The starting design is a nanobody modelled against a bacterial pathogenesis-related protein 1. Its CDR3 loop supplies most of the contacts, reaching target residues such as R79, Q85 and N175, while CDR1, CDR2 and the framework meet the target's stretch from Y176 to E179. All structures and binding outcomes here come from computation, not experiment.

Target sequence: MKPSVLSILAFLLSASMASYAANREPKDMAGHMIRAHNQIRKSLDLEGLTWSEPIAAYARQWAKHLATRGGCAMKHRPRTGKYAQRYGENIYWASPTRWSDGRREVQSIDPGVPVKRWADEAANYDYPTNTCDPGKVCGHYTQVVWRNSKQLGCAMALCPNKGQIWVCNYDPPGNYIGEKPY

Starting nanobody: QVQLVESGGGLVQAGDSLRLACAASGITFSDYNMGWFRQAPGKEREYIARITPVEGRAYYADSVKGRYTISRDNAKNTAYLQMNSLKPEDTANYYCAADTRGFGSGWRIEFLYWGQGTQVTVSS

Predicted structure:
Amino acid sequence: MKPSVLSILAFLLSASMASYAANREPKDMAGHMIRAHNQIRKSLDLEGLTWSEPIAAYARQWAKHLATRGGCAMKHRPRTGKYAQRYGENIYWASPTRWSDGRREVQSIDPGVPVKRWADEAANYDYPTNTCDPGKVCGHYTQVVWRNSKQLGCAMALCPNKGQIWVCNYDPPGNYIGEKPY
Amino acid sequence: QVQLVESGGGLVQAGDSLRLACAASGITFSDYNMGWFRQAPGKEREYIARITPVEGRAYYADSVKGRYTISRDNAKNTAYLQMNSLKPEDTANYYCAADTRGFGSGWRIEFLYWGQGTQVTVSS
């Protein structure tokens, strides 16, 4: 009896997905992420964040989960259970590049891009009233500039569909209801 | 399983002090943020104070800063709210709340666990 083609195919798919997800983080993630956050925080006279490799590993676990078992969708860690959230969390998703010949490629995205996208929400945020413009989002920005957050860790994972998920985690967490970011 | 039980509410006169307590069960209390909120009739629930699990660092809403003090006693699994210089506008149902240390995603994220509330009425 010949070995089944199905067994060979399953093995190759498993190895390909694992290798693909593991090998694509930008070089100097820590340096880029710290600079991008701290540039914004300095503009508000806030203490800069410091990098935490344990928090980055925590972010990587979730990014890889979303990229593989989470359908390449932005979804925060759950509030309770085994994977319950321990830190503040910002997530960014980017689609693949689509070329006119039908090819899909992973976009080359600098870590500053997610941070800028999060910080641009400042335009929606009204500090005196601690409110967000109706129908808009402010929570990524308020976490970036959360005064009492001290440490940052981030990671990125590639999705099988050539999309990508970026996760940053913050300790202490921010965005508590009723509290101002700074 | 988780229970937060507030006590110490009542009717007081303006200028009086009152101390609320929140007894917690079904959680590892020392690992939880504890918070106090209030809701006056016809109004939305208002954040008052929060105290962190490890450092015991306190945070306050501007409306009560300087008049209220939040504290915790981890040996008794209890959080407290000391309210001084009470005003008629402090009249509300006061709720205790608890949430894990790892809370901070999204915008205006509510606490995970809530008590049933204790009424404070401040007469002029």

Residues are numbered sequentially along each chain, not by an antibody scheme. Each step makes one substitution in the template, the best nanobody so far.

## Step 1: G104L

Problem: G104 in CDR3 lightly brushes several target residues, including Q85, G174 and N175. What does leucine do here?

Solution: Predicted affinity falls, and glycine stays. The variant cannot be placed reliably on the target, so its contacts are unknown. The site may lack room for a side chain.

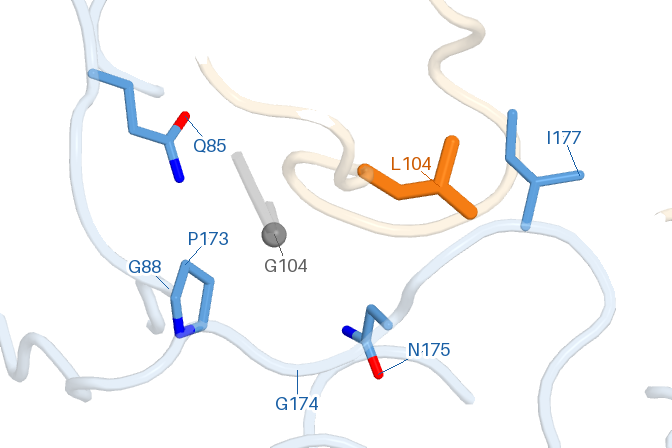
G104L near target Q85, G174 and N175, with the old residue gray, the new one orange and the target blue. Only one of the repeated predictions is pictured each time, with dashes for its possible hydrogen bonds; the text follows the consensus of the predictions, so the two can differ.

## Step 2: I109R

Problem: I109 in CDR3 grazes target R79, N175 and I177. How does arginine fare?

Solution: Computed binding goes up, and I109R enters the template. R109 lies near target R79, another positive charge, which does not explain the gain. Rearrangement may contribute: binder R101 gains a hydrogen bond to the backbone of target R86, although binder G102 and G106 lose backbone bonds.

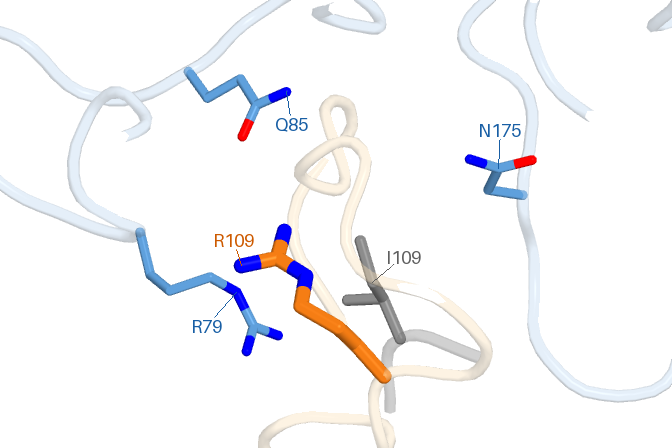
I109R beside target R79, Q85 and N175.

## Step 3: R109Y

Problem: R109 sits close to the like charge of target R79. What happens with uncharged tyrosine?

Solution: The variant is expected to be a weaker binder, so arginine remains. Its placement is uncertain, but a rigid ring may fit less easily than arginine's flexible chain.

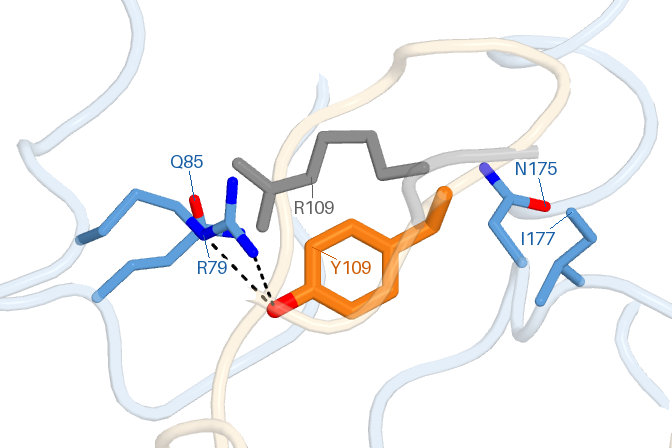
R109Y with target R79, Q85, N175 and I177.

## Step 4: G102L

Problem: G102 in CDR3 skims target Q85, R86, Y87 and P173. What follows if it becomes leucine?

Solution: Predicted affinity falls sharply, and the template is unchanged. No dependable pose emerges. The loop probably needs glycine's small size or backbone freedom here.

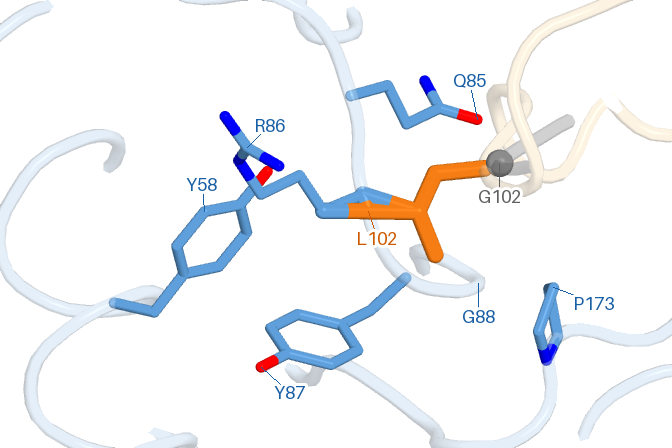
G102L among target Q85, R86, Y87 and P173.

## Step 5: F103G

Problem: In the template, F103 of CDR3 hydrogen-bonds to target Q85 through its backbone. What does removing the side chain do?

Solution: The substitution is predicted to be beneficial and is kept. G103 makes the same backbone bond, so the contacts leave the gain unexplained. Glycine may let the loop settle with less strain.

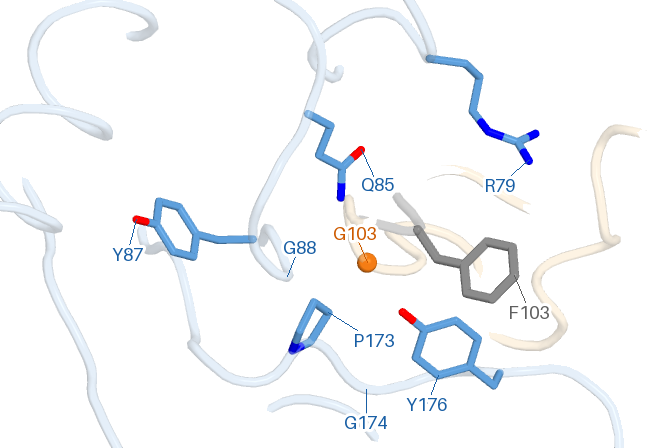
F103G near target R79, Q85 and Y176.

## Step 6: E110G

Problem: E110 in CDR3 rests against target I177, and its backbone hydrogen-bonds to target R79. How does glycine compare?

Solution: The change is predicted to be neutral, and glutamate stays. The backbone bond survives while the packing disappears, suggesting that the side chain adds little.

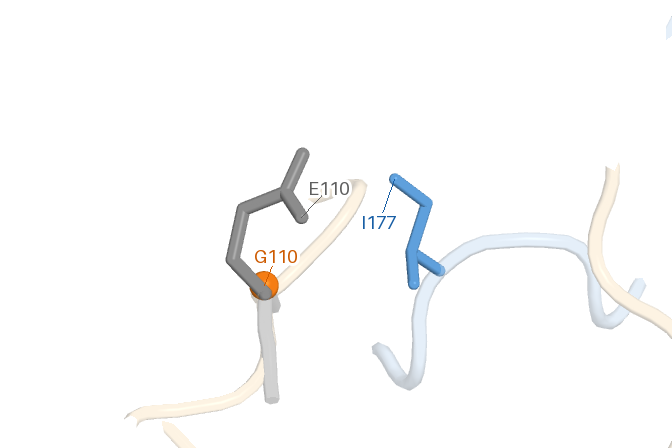
E110G beside target I177.

## Step 7: R50D

Problem: R50 in CDR2 lies against target Y176 and forms a salt bridge with target E179. What is the effect of aspartate?

Solution: Computed binding goes down steeply, so R50 is retained. The variant has no reliable pose. Reversing the charge probably turns attraction to target E179 into repulsion, and the shorter chain may no longer reach target Y176.

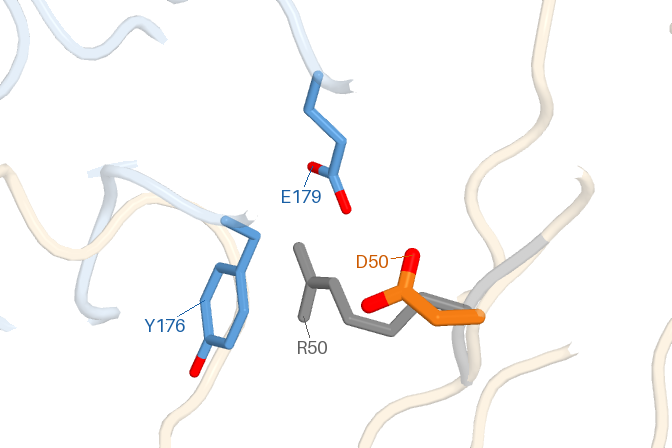
R50D laid onto the template's pose, with target Y176 and E179.

## Step 8: Y59D

Problem: Y59 in CDR2 leans on target N148. How does aspartate do in its place?

Solution: It is computed to be unfavorable and is dropped. D59 contacts target E179 instead, bringing two negative charges together. Their repulsion may outweigh new hydrogen bonds from binder S105 and R109 to target Q85.

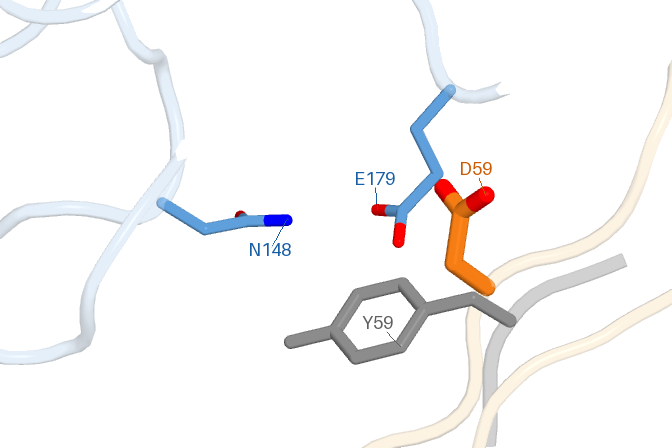
Y59D with target N148 and E179.

## Step 9: G103I

Problem: G103 holds target Q85 by a backbone hydrogen bond. What does isoleucine change?

Solution: Predicted affinity falls, and G103 stays. I103 loses the bond and only brushes the target around Q85 and G174. Since glycine also outperforms phenylalanine, the position seems to favor flexibility or small size.

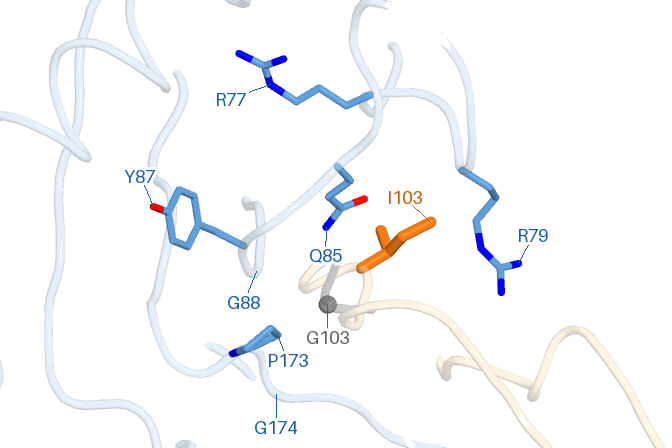
G103I near target Q85, Y87, G88 and G174.

## Step 10: R101F

Problem: R101 in CDR3 forms a salt bridge with target D171 and hydrogen-bonds to the backbone of target R86. Its own backbone bonds to target Y176. How does phenylalanine fare?

Solution: The variant is expected to be a much weaker binder and is set aside. F101 makes only glancing contacts, and all those polar bonds vanish. The likely cause is a ring with neither charge nor hydrogen-bond donors.

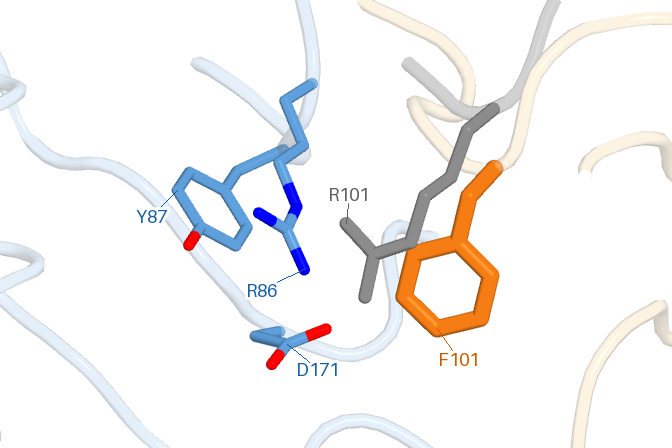
R101F beside target R86, Y87 and D171.

## Step 11: Y59V

Problem: Y59 still sits against target N148. What happens with valine?

Solution: Computed binding holds about level, and the template keeps tyrosine. Like aspartate, V59 contacts target E179, but it carries no charge. This suggests that aspartate's penalty comes more from charge than from losing the ring.

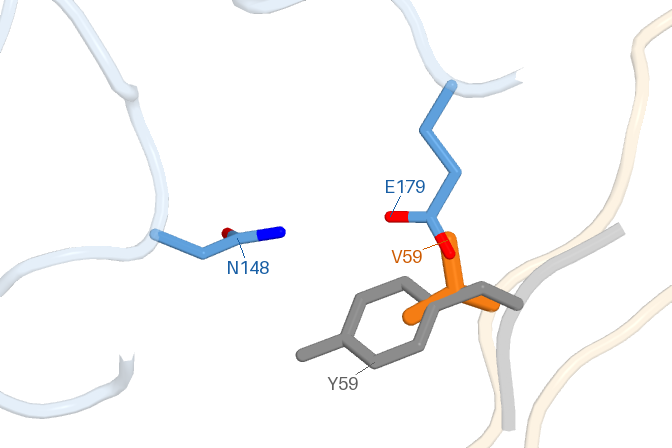
Y59V with target N148 and E179.

## Step 12: F111V

Problem: F111 in CDR3 makes faint contact with target R79 and I177. What does the smaller valine do?

Solution: Predicted affinity is about the same, so F111 stays. V111 still grazes target I177, while binder R108 loses its packing there. The phenyl ring apparently contributes little in this template.

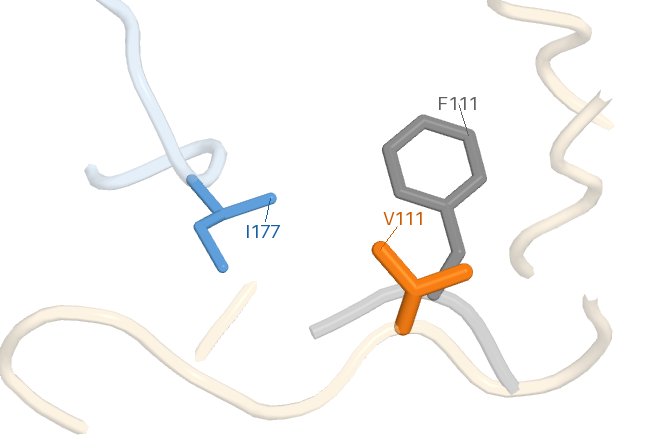
F111V beside target I177.

## Step 13: G102T

Problem: G102 now shares a backbone-to-backbone hydrogen bond with target Q85. How does threonine compare?

Solution: It is predicted to be deleterious, and glycine remains. T102 presses against target Q85 and R86 but loses the bond. A side chain may hold the backbones apart, with threonine costing less than the larger leucine.

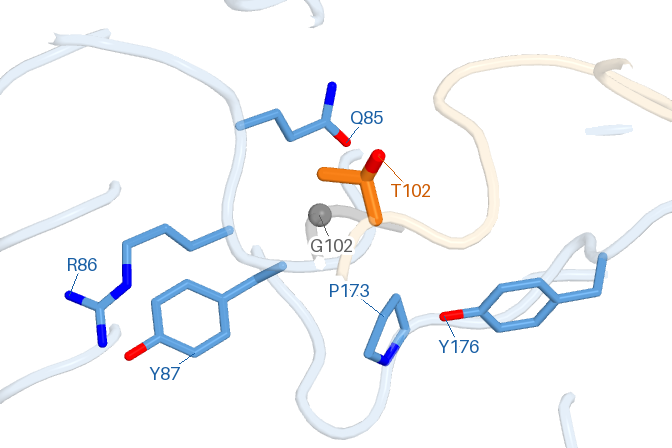
G102T near target Q85, R86 and Y87.

## Step 14: R101H

Problem: R101 bonds to target R86, D171 and Y176. What follows if it becomes histidine?

Solution: Computed binding goes down, and arginine is retained. H101 keeps the hydrogen bond to the backbone of target R86 but loses the other links. That remaining bond may explain why histidine, polar but mostly uncharged, costs less than phenylalanine.

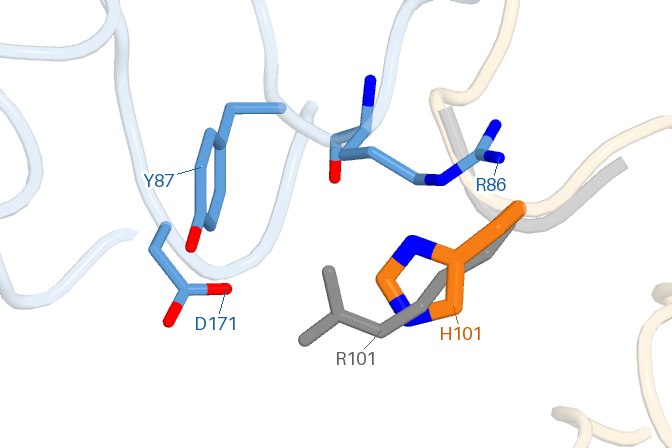
R101H with target R86, Y87 and D171.

## Step 15: W107Y

Problem: W107 in CDR3 nestles against target Y125, N130, T131, C132, C138 and T142. What is the effect of tyrosine?

Solution: Predicted affinity rises, and W107Y joins the template. Y107 only skims target G139 and N175, but binder G104, S105 and G106 gain backbone hydrogen bonds to target Q85, N175 and G139, respectively. The smaller ring may let the neighboring backbone sit closer.

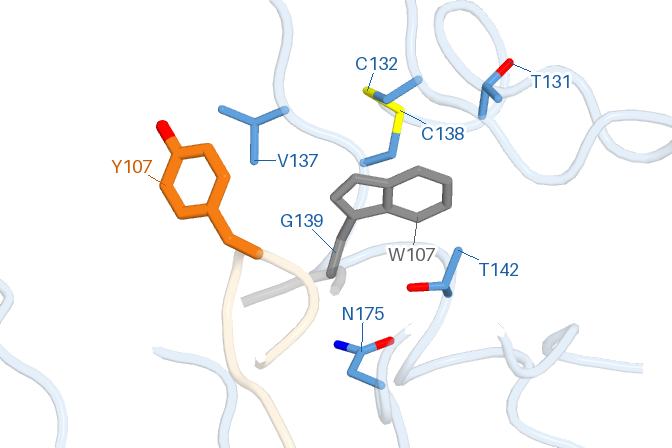
W107Y among target C132, C138, G139, T142 and N175.

## Step 16: F111Y

Problem: In this template, F111 rests on target Y176. What does adding a hydroxyl to make tyrosine do?

Solution: The substitution is computed to be favorable and is carried forward. Y111 lies against target I177 instead. Binder S105 gains a backbone hydrogen bond to target H76, while some loop bonds to target Q85 and N175 disappear. The hydroxyl has no evident partner, so the reason is unclear.

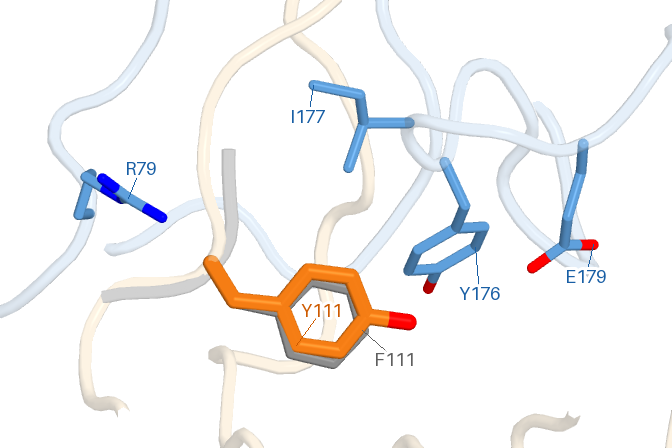
F111Y near target R79, Y176, I177 and E179.

## Step 17: G104D

Problem: G104 now hydrogen-bonds, backbone to backbone, with target G174 and N175. How does aspartate fare?

Solution: Computed binding goes down sharply, and G104 stays. D104 retains only a backbone bond to target N175, and the drop comes even though binder R101 regains its salt bridge with target D171. As with leucine, a side chain probably disturbs a close backbone fit.

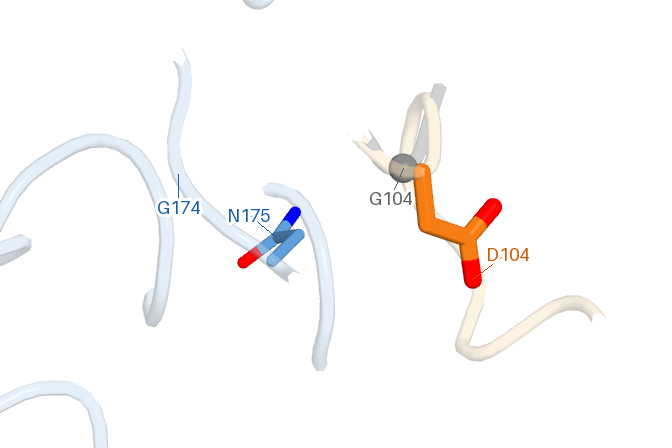
G104D beside target G174 and N175.

## Step 18: G102F

Problem: G102 is hydrogen-bonded through its backbone to target Q85. What happens with phenylalanine?

Solution: The variant is expected to be a far weaker binder and is discarded. F102 trades those bonds for packing against target Q85 and R86, and binder R101, G104 and S105 also lose backbone bonds. The bulky ring appears to displace the surrounding loop.

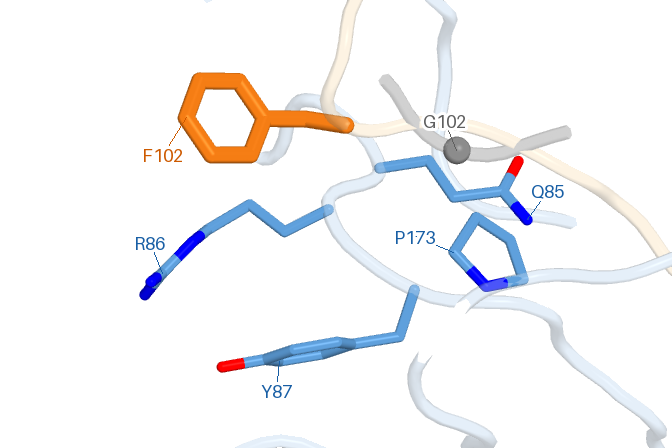
G102F among target Q85, R86, Y87 and P173.

## What the predictions favor

The best design carries I109R + F103G + W107Y + F111Y. It has a confidently modelled interface and is expected to be a much stronger binder than the starting nanobody.

Final nanobody: QVQLVESGGGLVQAGDSLRLACAASGITFSDYNMGWFRQAPGKEREYIARITPVEGRAYYADSVKGRYTISRDNAKNTAYLQMNSLKPEDTANYYCAADTRGGGSGYRREYLYWGQGTQVTVSS

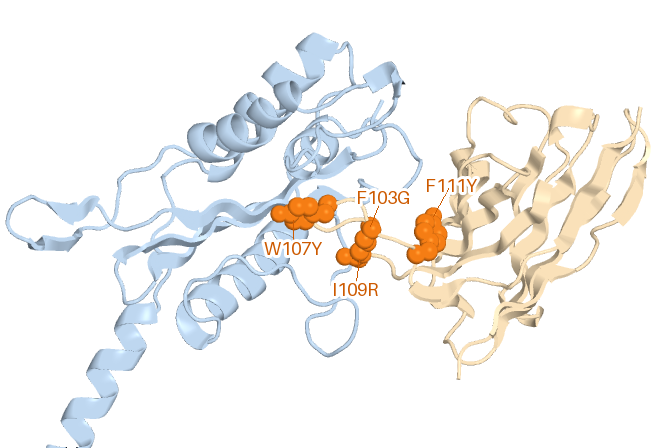
The final complex, with the target pale blue, the binder pale orange and the side chains that differ from the start as orange spheres.

The predictions favor a CDR3 that meets the target through its backbone, hydrogen-bonding to target H76, Q85, G139, G174 and N175. Glycine is preferred at binder positions 102, 103 and 104, where every larger residue tried does worse. Tyrosine is favored at 107, despite packing less than tryptophan, and at 111, against target I177.

Arginine is preferred at binder position 50, where it pairs with target E179 and lies against target Y176. It is also favored at 101, although the final model lacks the salt bridge to target D171, and at 109, for reasons the contacts do not reveal. Binder position 110 tolerates glycine, and 59 tolerates valine.

The predictions argue against placing negative charge near target E179, removing the polar side chain at binder position 101, or adding bulk to the glycine stretch at the expense of its backbone hydrogen bonds.